Q: The target is a YhcG N-terminal domain-containing protein from Bacillota, possibly just one domain of it: MVITYWNVGRRIVEQEQNGNQRAEYGAAMMDALAAELTKEYGKSYSKRNLQYFRKFYQCFPDIEIVNSCVHNLTWTHFRSLLRVPDEDARVWYMNEAAHENWNVRMLDRNIPT

The starting design is an 84-residue minibinder: DINSEDDDKLYKKFLKEGRKMQNKRKDKLGDNEKLLEKIVKSIFKAVKKKGPDDDEGKLKKRMDAFLFFMEIFLEIPADKLANQ

The predicted pose of the binder on its target:
Amino acid sequence: MVITYWNVGRRIVEQEQNGNQRAEYGAAMMDALAAELTKEYGKSYSKRNLQYFRKFYQCFPDIEIVNSCVHNLTWTHFRSLLRVPDEDARVWYMNEAAHENWNVRMLDRNIPT
Amino acid sequence: DINSEDDDKLYKKFLKEGRKMQNKRKDKLGDNEKLLEKIVKSIFKAVKKKGPDDDEGKLKKRMDAFLFFMEIFLEIPADKLANQ
């Protein structure tokens, strides 16, 4: 599940970098994509979640880092980590949550506001 | 909804390209032609937005959007269809 979301985010970012990300076309396309994915796969692929998947790839571009923790952490853990702006700190909190078995509530509490 | 001969030709072109992408990634959809047709139909409906007209630039944009949507759909395992 987490790796699927990462790959969806990767494809979105790659399309944006392909030079087709004009504001008018890109926004309408994201709305249409979210609507069709939600119809077929449910609300996990809502527009809000597609934006999270996009940011997920941007924050964790190295799949091997994500793979090191996917058996210990849920998508919701990774979503919470996206609000950590510093890459080194983000990976540190990810590893700490995985090693210390933090649930999402504890991870959220430990991440600075 | 396919409502005209021009729409039907565009839809069939989308289906041909989608089937080619599926065959290239044969482990994603397997042999499920009905699922492929469902995905292609859904994407076609999504990218068939009413624009000013259907010049060459519009057609290319529609094909590019279709190919992008197919790449996204093929990243999602077929057994993860919505819990309905």

Where does it sit?

A: On a mostly helical site, where target V8, I12, M29, L33, L37 and Y41 form a hydrophobic surface bordered by basic R10 and R11 and acidic E36 and E40. All structures and binding changes here are computational predictions, not measurements. Each mutant is built on and compared with the reference, the best design so far.

Q: What does F68Y/I76R do?

A: In binder helix 3, F68 lies against target I12, Q15, M29 and L33, and I76 against target Y41 and Y45. The mutant is strongly disfavored by the calculation and cannot be placed reliably. Both replacements bring polar groups to hydrophobic contacts, so either could be responsible.

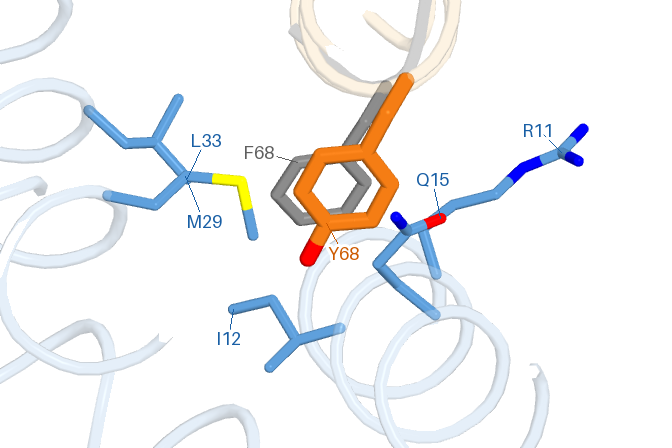
Binder F68Y laid onto the reference pose near target I12, Q15, M29 and L33, with the old side chain gray, the new one orange and target residues blue. These views use one predicted model apiece and draw its polar contacts as dashes; the text goes by what most predictions agree on, which may be fewer bonds.

Q: And R25Q/F68H?

A: Binder R25, in helix 1, is near the similarly charged target R11, while F68 covers the patch around target M29. Predicted affinity decreases sharply, leaving the pose uncertain. Smaller, more polar histidine probably costs more than any relief of repulsion returns, though the two effects are not separated.

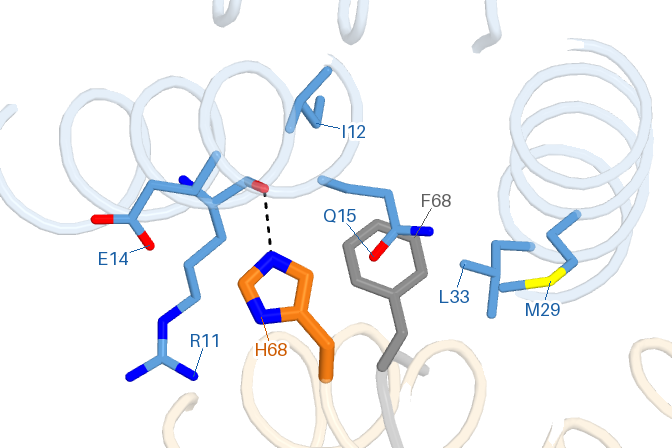
Binder F68H near target I12, Q15, M29 and L33.

Q: What about I76L/K80M?

A: Binder I76 meets target Y41 and Y45, and K80, further along helix 3, only grazes that Y41. The pair is predicted to be deleterious. No dependable pose emerges to explain why, although leucine's different branching might fit the tyrosines less well.

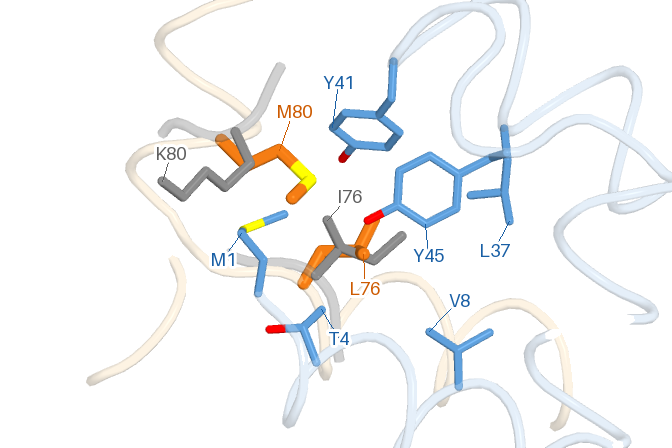
Binder I76L/K80M near target V8, L37, Y41 and Y45.

Q: How does S42I fare?

A: Binder S42, in helix 2, hydrogen-bonds to target E36. This replacement is expected to hurt, and the mutant's placement is unclear. Isoleucine cannot make that hydrogen bond, which may matter in the starting interface.

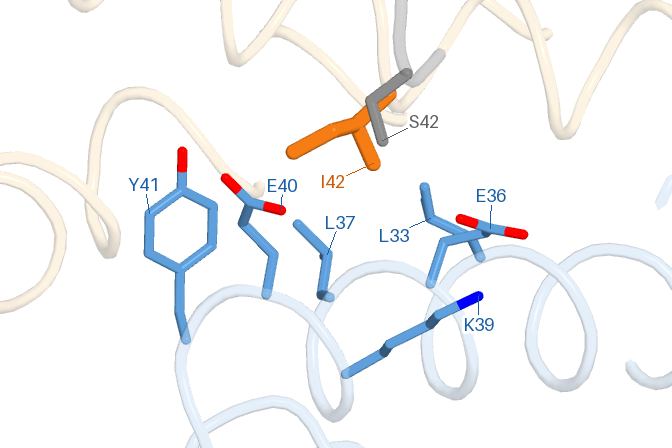
Binder S42I near target E36, L37 and E40.

Q: What happens with A82D?

A: Binder A82, near the end of helix 3, shares a backbone hydrogen bond with target E40. The change is predicted to be neutral, so the start remains the reference. Aspartate only brushes target Y41, suggesting that the original bond contributes little.

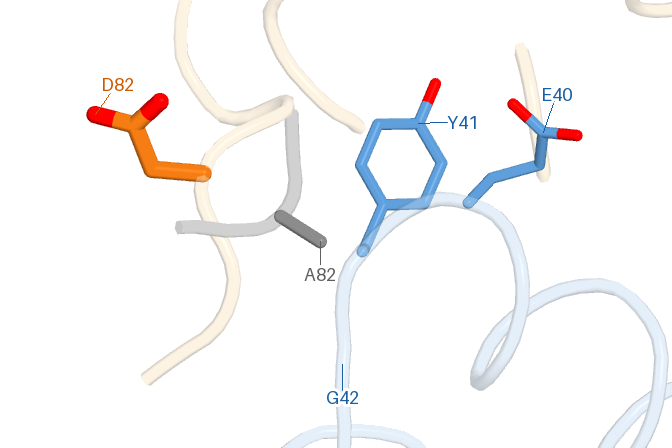
Binder A82D beside target E40, Y41 and G42.

Q: And K38F/A82Q?

A: Binder K38, in helix 2, forms a salt bridge with target E40, whose backbone also bonds to binder A82. The calculation heavily disfavors this mutant and yields no trustworthy arrangement. Losing the charge pair is a plausible cause, but the glutamine's share is unknown.

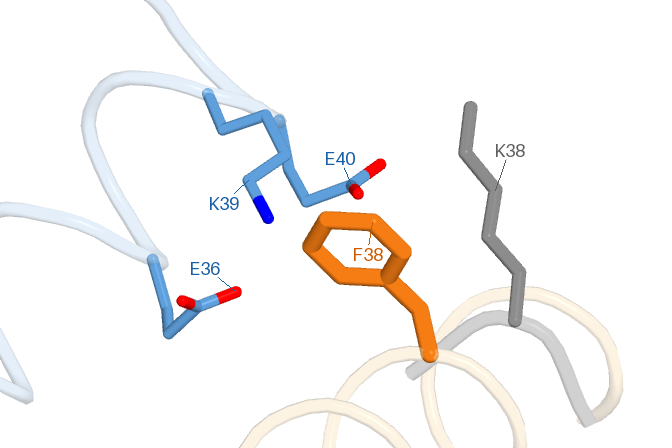
Binder K38F laid onto the reference pose near target E36, K39 and E40.

Q: What about K50L/E75I?

A: Binder K50, in helix 2, has no consistent target contact. Binder E75, in helix 3, rests against target N7 and R11 and forms salt bridges with R10 and R11. Predicted affinity increases greatly, and this mutant becomes the reference.

Binder L50 now lies against target Y25, A28, M29 and A32, and I75 against target N7, V8 and R11. Binder F68 also reaches target R11, binder L81 meets target E40, and binder R25 no longer sits close to that arginine. Added hydrophobic contact seems to outweigh the lost salt bridges, though neither replacement can be credited alone.

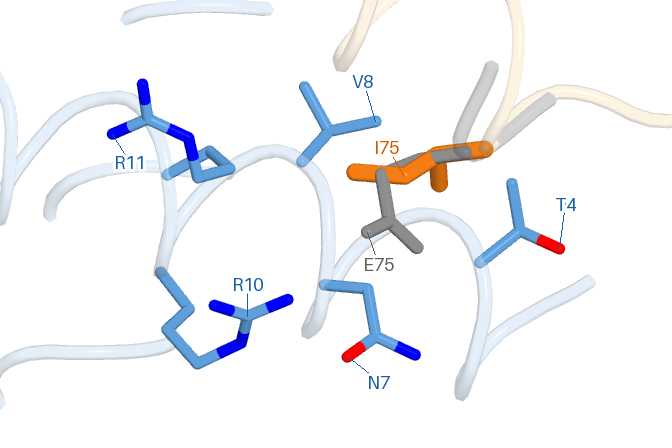
Binder E75I near target N7, V8, R10 and R11.

Q: What does S42I/G51V do on that background?

A: Here binder S42 hydrogen-bonds to target E40, and binder G51, in a loop, hardly reaches target Y25. The pair is predicted to be beneficial, and both replacements are carried forward. Binder I42 rests on target E36 and E40, while V51 settles against target Y25. Since S42I alone is disfavored in the starting design, either valine supplies the gain or isoleucine suits the altered interface better.

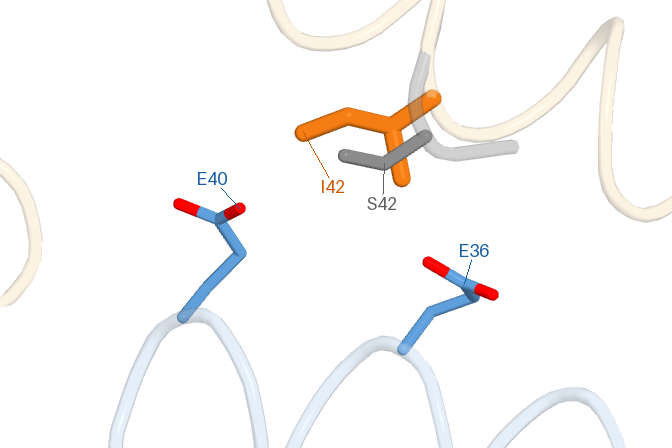
Binder S42I beside target E36 and E40.

Q: And L50V/I72V?

A: Binder L50 touches target Y25, A28 and M29, and I72, in helix 3, touches target V8, R11, L33 and L37. Predicted affinity decreases. Binder V50 keeps its partners, but V72 loses target L37. Binder A46 and F68 also lose target E36 and M30, respectively, although binder K61 gains a backbone hydrogen bond with target Y25. The shorter side chains probably fill the interface less completely.

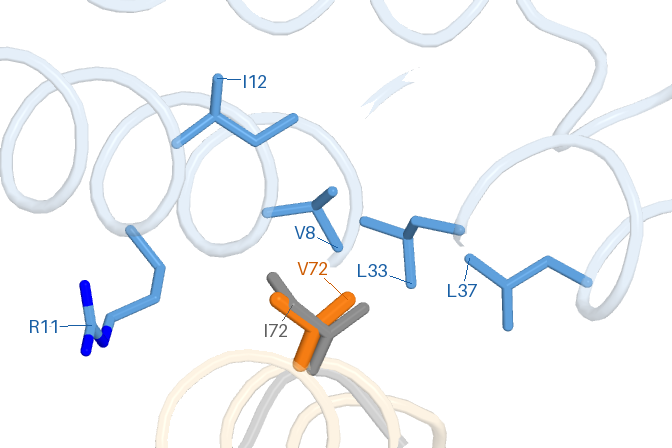
Binder I72V among target V8, R11, L33 and L37.

Q: What does F68E do?

A: Binder F68 now spans target R11, I12, Q15, M29, M30 and L33. This replacement is expected to hurt badly. The binder shifts, and glutamate keeps only target Q15 while forming a salt bridge with target R22. Among other rearrangements, binder L50 loses target Y25 and binder F69 loses target A32. A charge pair apparently cannot substitute for an aromatic ring covering this hydrophobic patch.

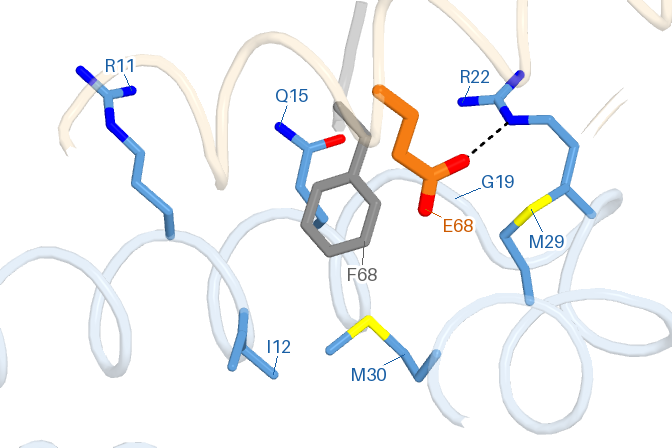
Binder F68E near target I12, Q15, R22 and M29.

Q: How about I72H/F73I?

A: Binder I72 sits among target V8, R11, L33 and L37, and its neighbor F73 against target L37 and Y41. The mutant is predicted to be highly deleterious, and its position on the target is unresolved. Burying a polar histidine, removing an aromatic ring, or both may disrupt the hydrophobic center.

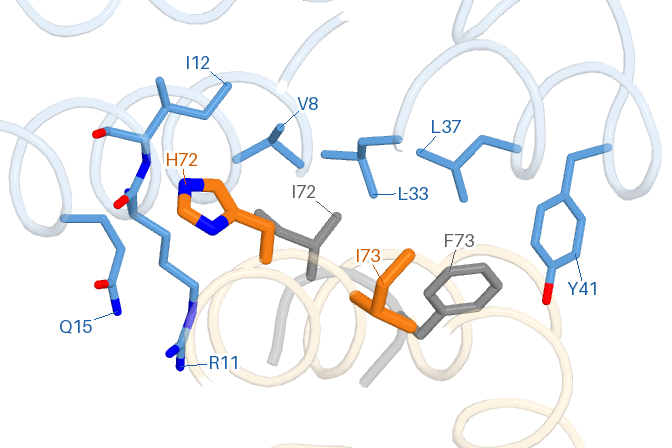
Binder I72H/F73I near target V8, L33, L37 and Y41.

Q: And A46N?

A: Binder A46, in helix 2, rests against target E36. The replacement is disfavored by the calculation. Asparagine keeps that contact and adds a hydrogen bond to it, but binder L50 loses target Y25 and binder L81 loses target Y41. The larger side chain may nudge the helices away from contacts worth more than the new bond.

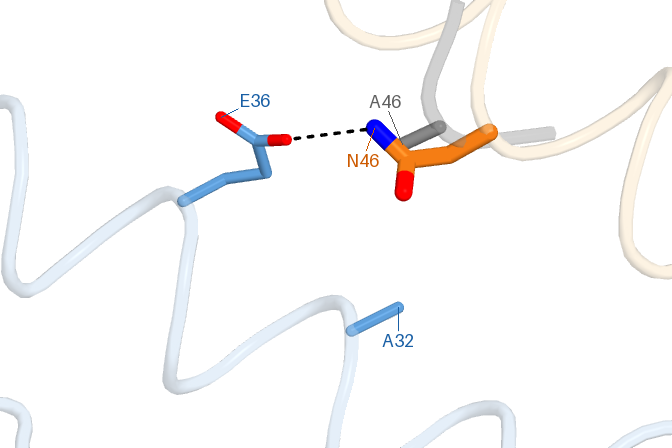
Binder A46N beside target A32 and E36.

Q: What comes of L81W?

A: Binder L81, late in helix 3, leans on target Y41. Predicted affinity is essentially unchanged, and leucine stays. Tryptophan meets the same tyrosine, so its extra bulk appears to find nothing more to cover.

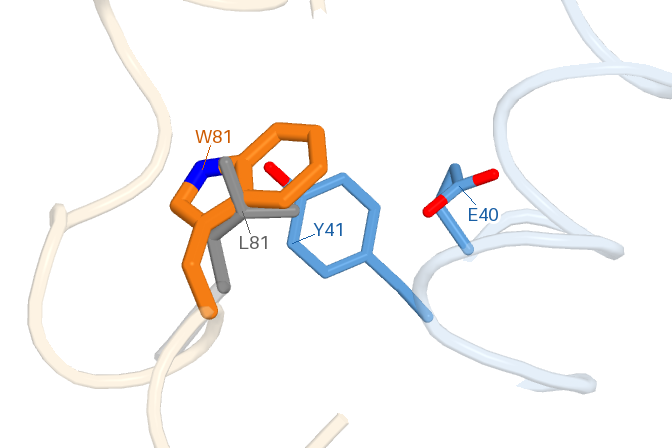
Binder L81W beside target E40 and Y41.

Q: What about K38H/D64S?

A: Binder K38 has its salt bridge with target E40, and D64, in helix 3, just skims target Q15. The pair is predicted to be neutral and is not kept. Binder H38 hydrogen-bonds to target E40, while S64 lightly contacts target Q15 and Q21. A polar partner for that glutamate may be enough, even without a full positive charge.

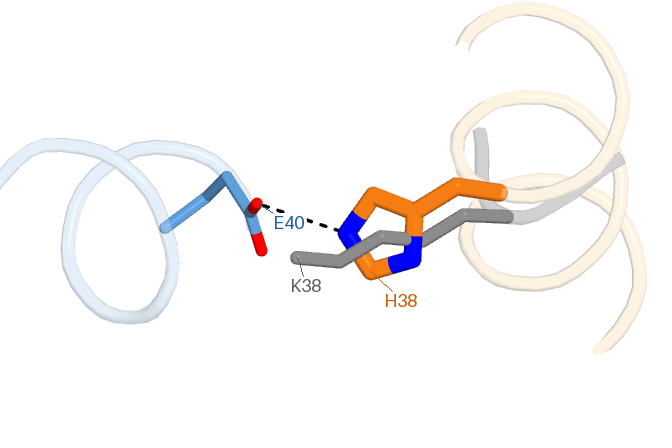
Binder K38H beside target E40.

Q: And L67F/I75V?

A: In binder helix 3, L67 grazes target R11 and I75 rests on target N7. These replacements are expected to hurt. Binder F67 finds no lasting contact, V75 only brushes target T4, N7 and V8, and binder R25 again approaches target R11. Valine's shorter reach and the renewed repulsion could explain the loss, though phenylalanine may contribute.

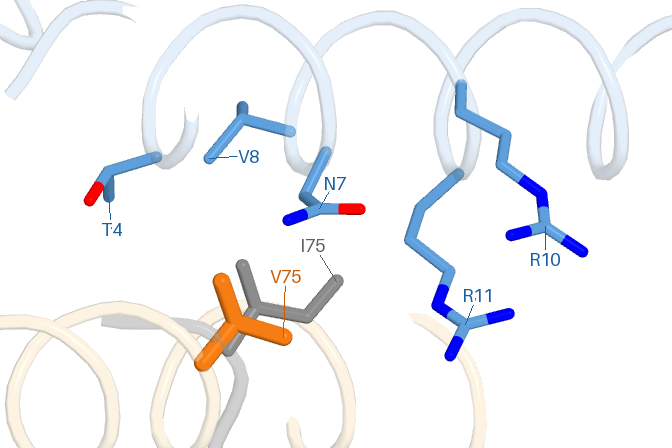
Binder I75V near target T4, N7, V8 and R11.

Q: What does P77A do?

A: Binder P77, in helix 3, makes only marginal contact with target T4. The replacement is favored by the calculation and joins the reference. Alanine itself merely skims target Y41, but binder E71 gains a salt bridge with target R10, binder I76 reaches target V8, and binder D79 hydrogen-bonds to target T4. Binder L81 loses target Y41. Proline interrupts helical hydrogen bonding, so removing it probably lets this stretch settle better against the target.

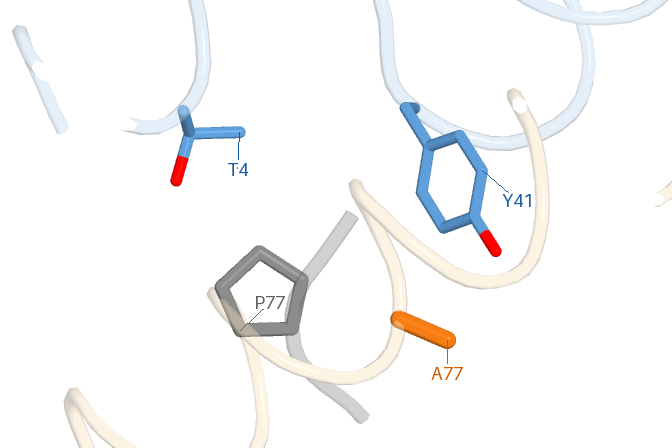
Binder P77A near target T4 and Y41.

Q: Which design is best overall?

A: The one carrying S42I/K50L/G51V/E75I/P77A, with a confidently modeled interface and a predicted affinity far above the start's: DINSEDDDKLYKKFLKEGRKMQNKRKDKLGDNEKLLEKIVKIIFKAVKKLVPDDDEGKLKKRMDAFLFFMEIFLIIAADKLANQ

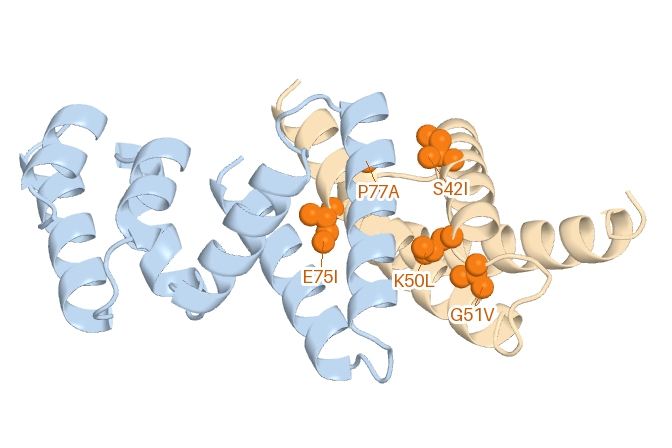
The whole final complex, with the target pale blue, the binder pale orange and side chains that differ from the start as orange spheres.

Q: So what does this target want from a binder?

A: The predictions favor a hydrophobic face on binder helix 3, with phenylalanines at 68, 69 and 73 and isoleucines at 72 and 76, covering target V8, I12, M29, L33, L37 and Y41. The evidence is most direct for binder F68, while F69 is supported by its contacts alone. They also favor extending that face with binder L50 and V51 near target Y25 and binder I75 near target N7, although each arrives as part of a pair.

Around the edge, the predictions favor a small residue at binder 46, alanine over proline at 77, and probably a positive or hydrogen-bonding side chain at 38 facing target E40. Binder E71 supplies a negative partner for target R10 and R11. Binder positions 81 and 82 tolerate some change, whereas isoleucine at 42 is favored only alongside other replacements.

The changes to avoid are polar or charged groups in the hydrophobic center, shortened side chains where the fit is already close, and new hydrogen bonds or salt bridges that come at the cost of hydrophobic contact.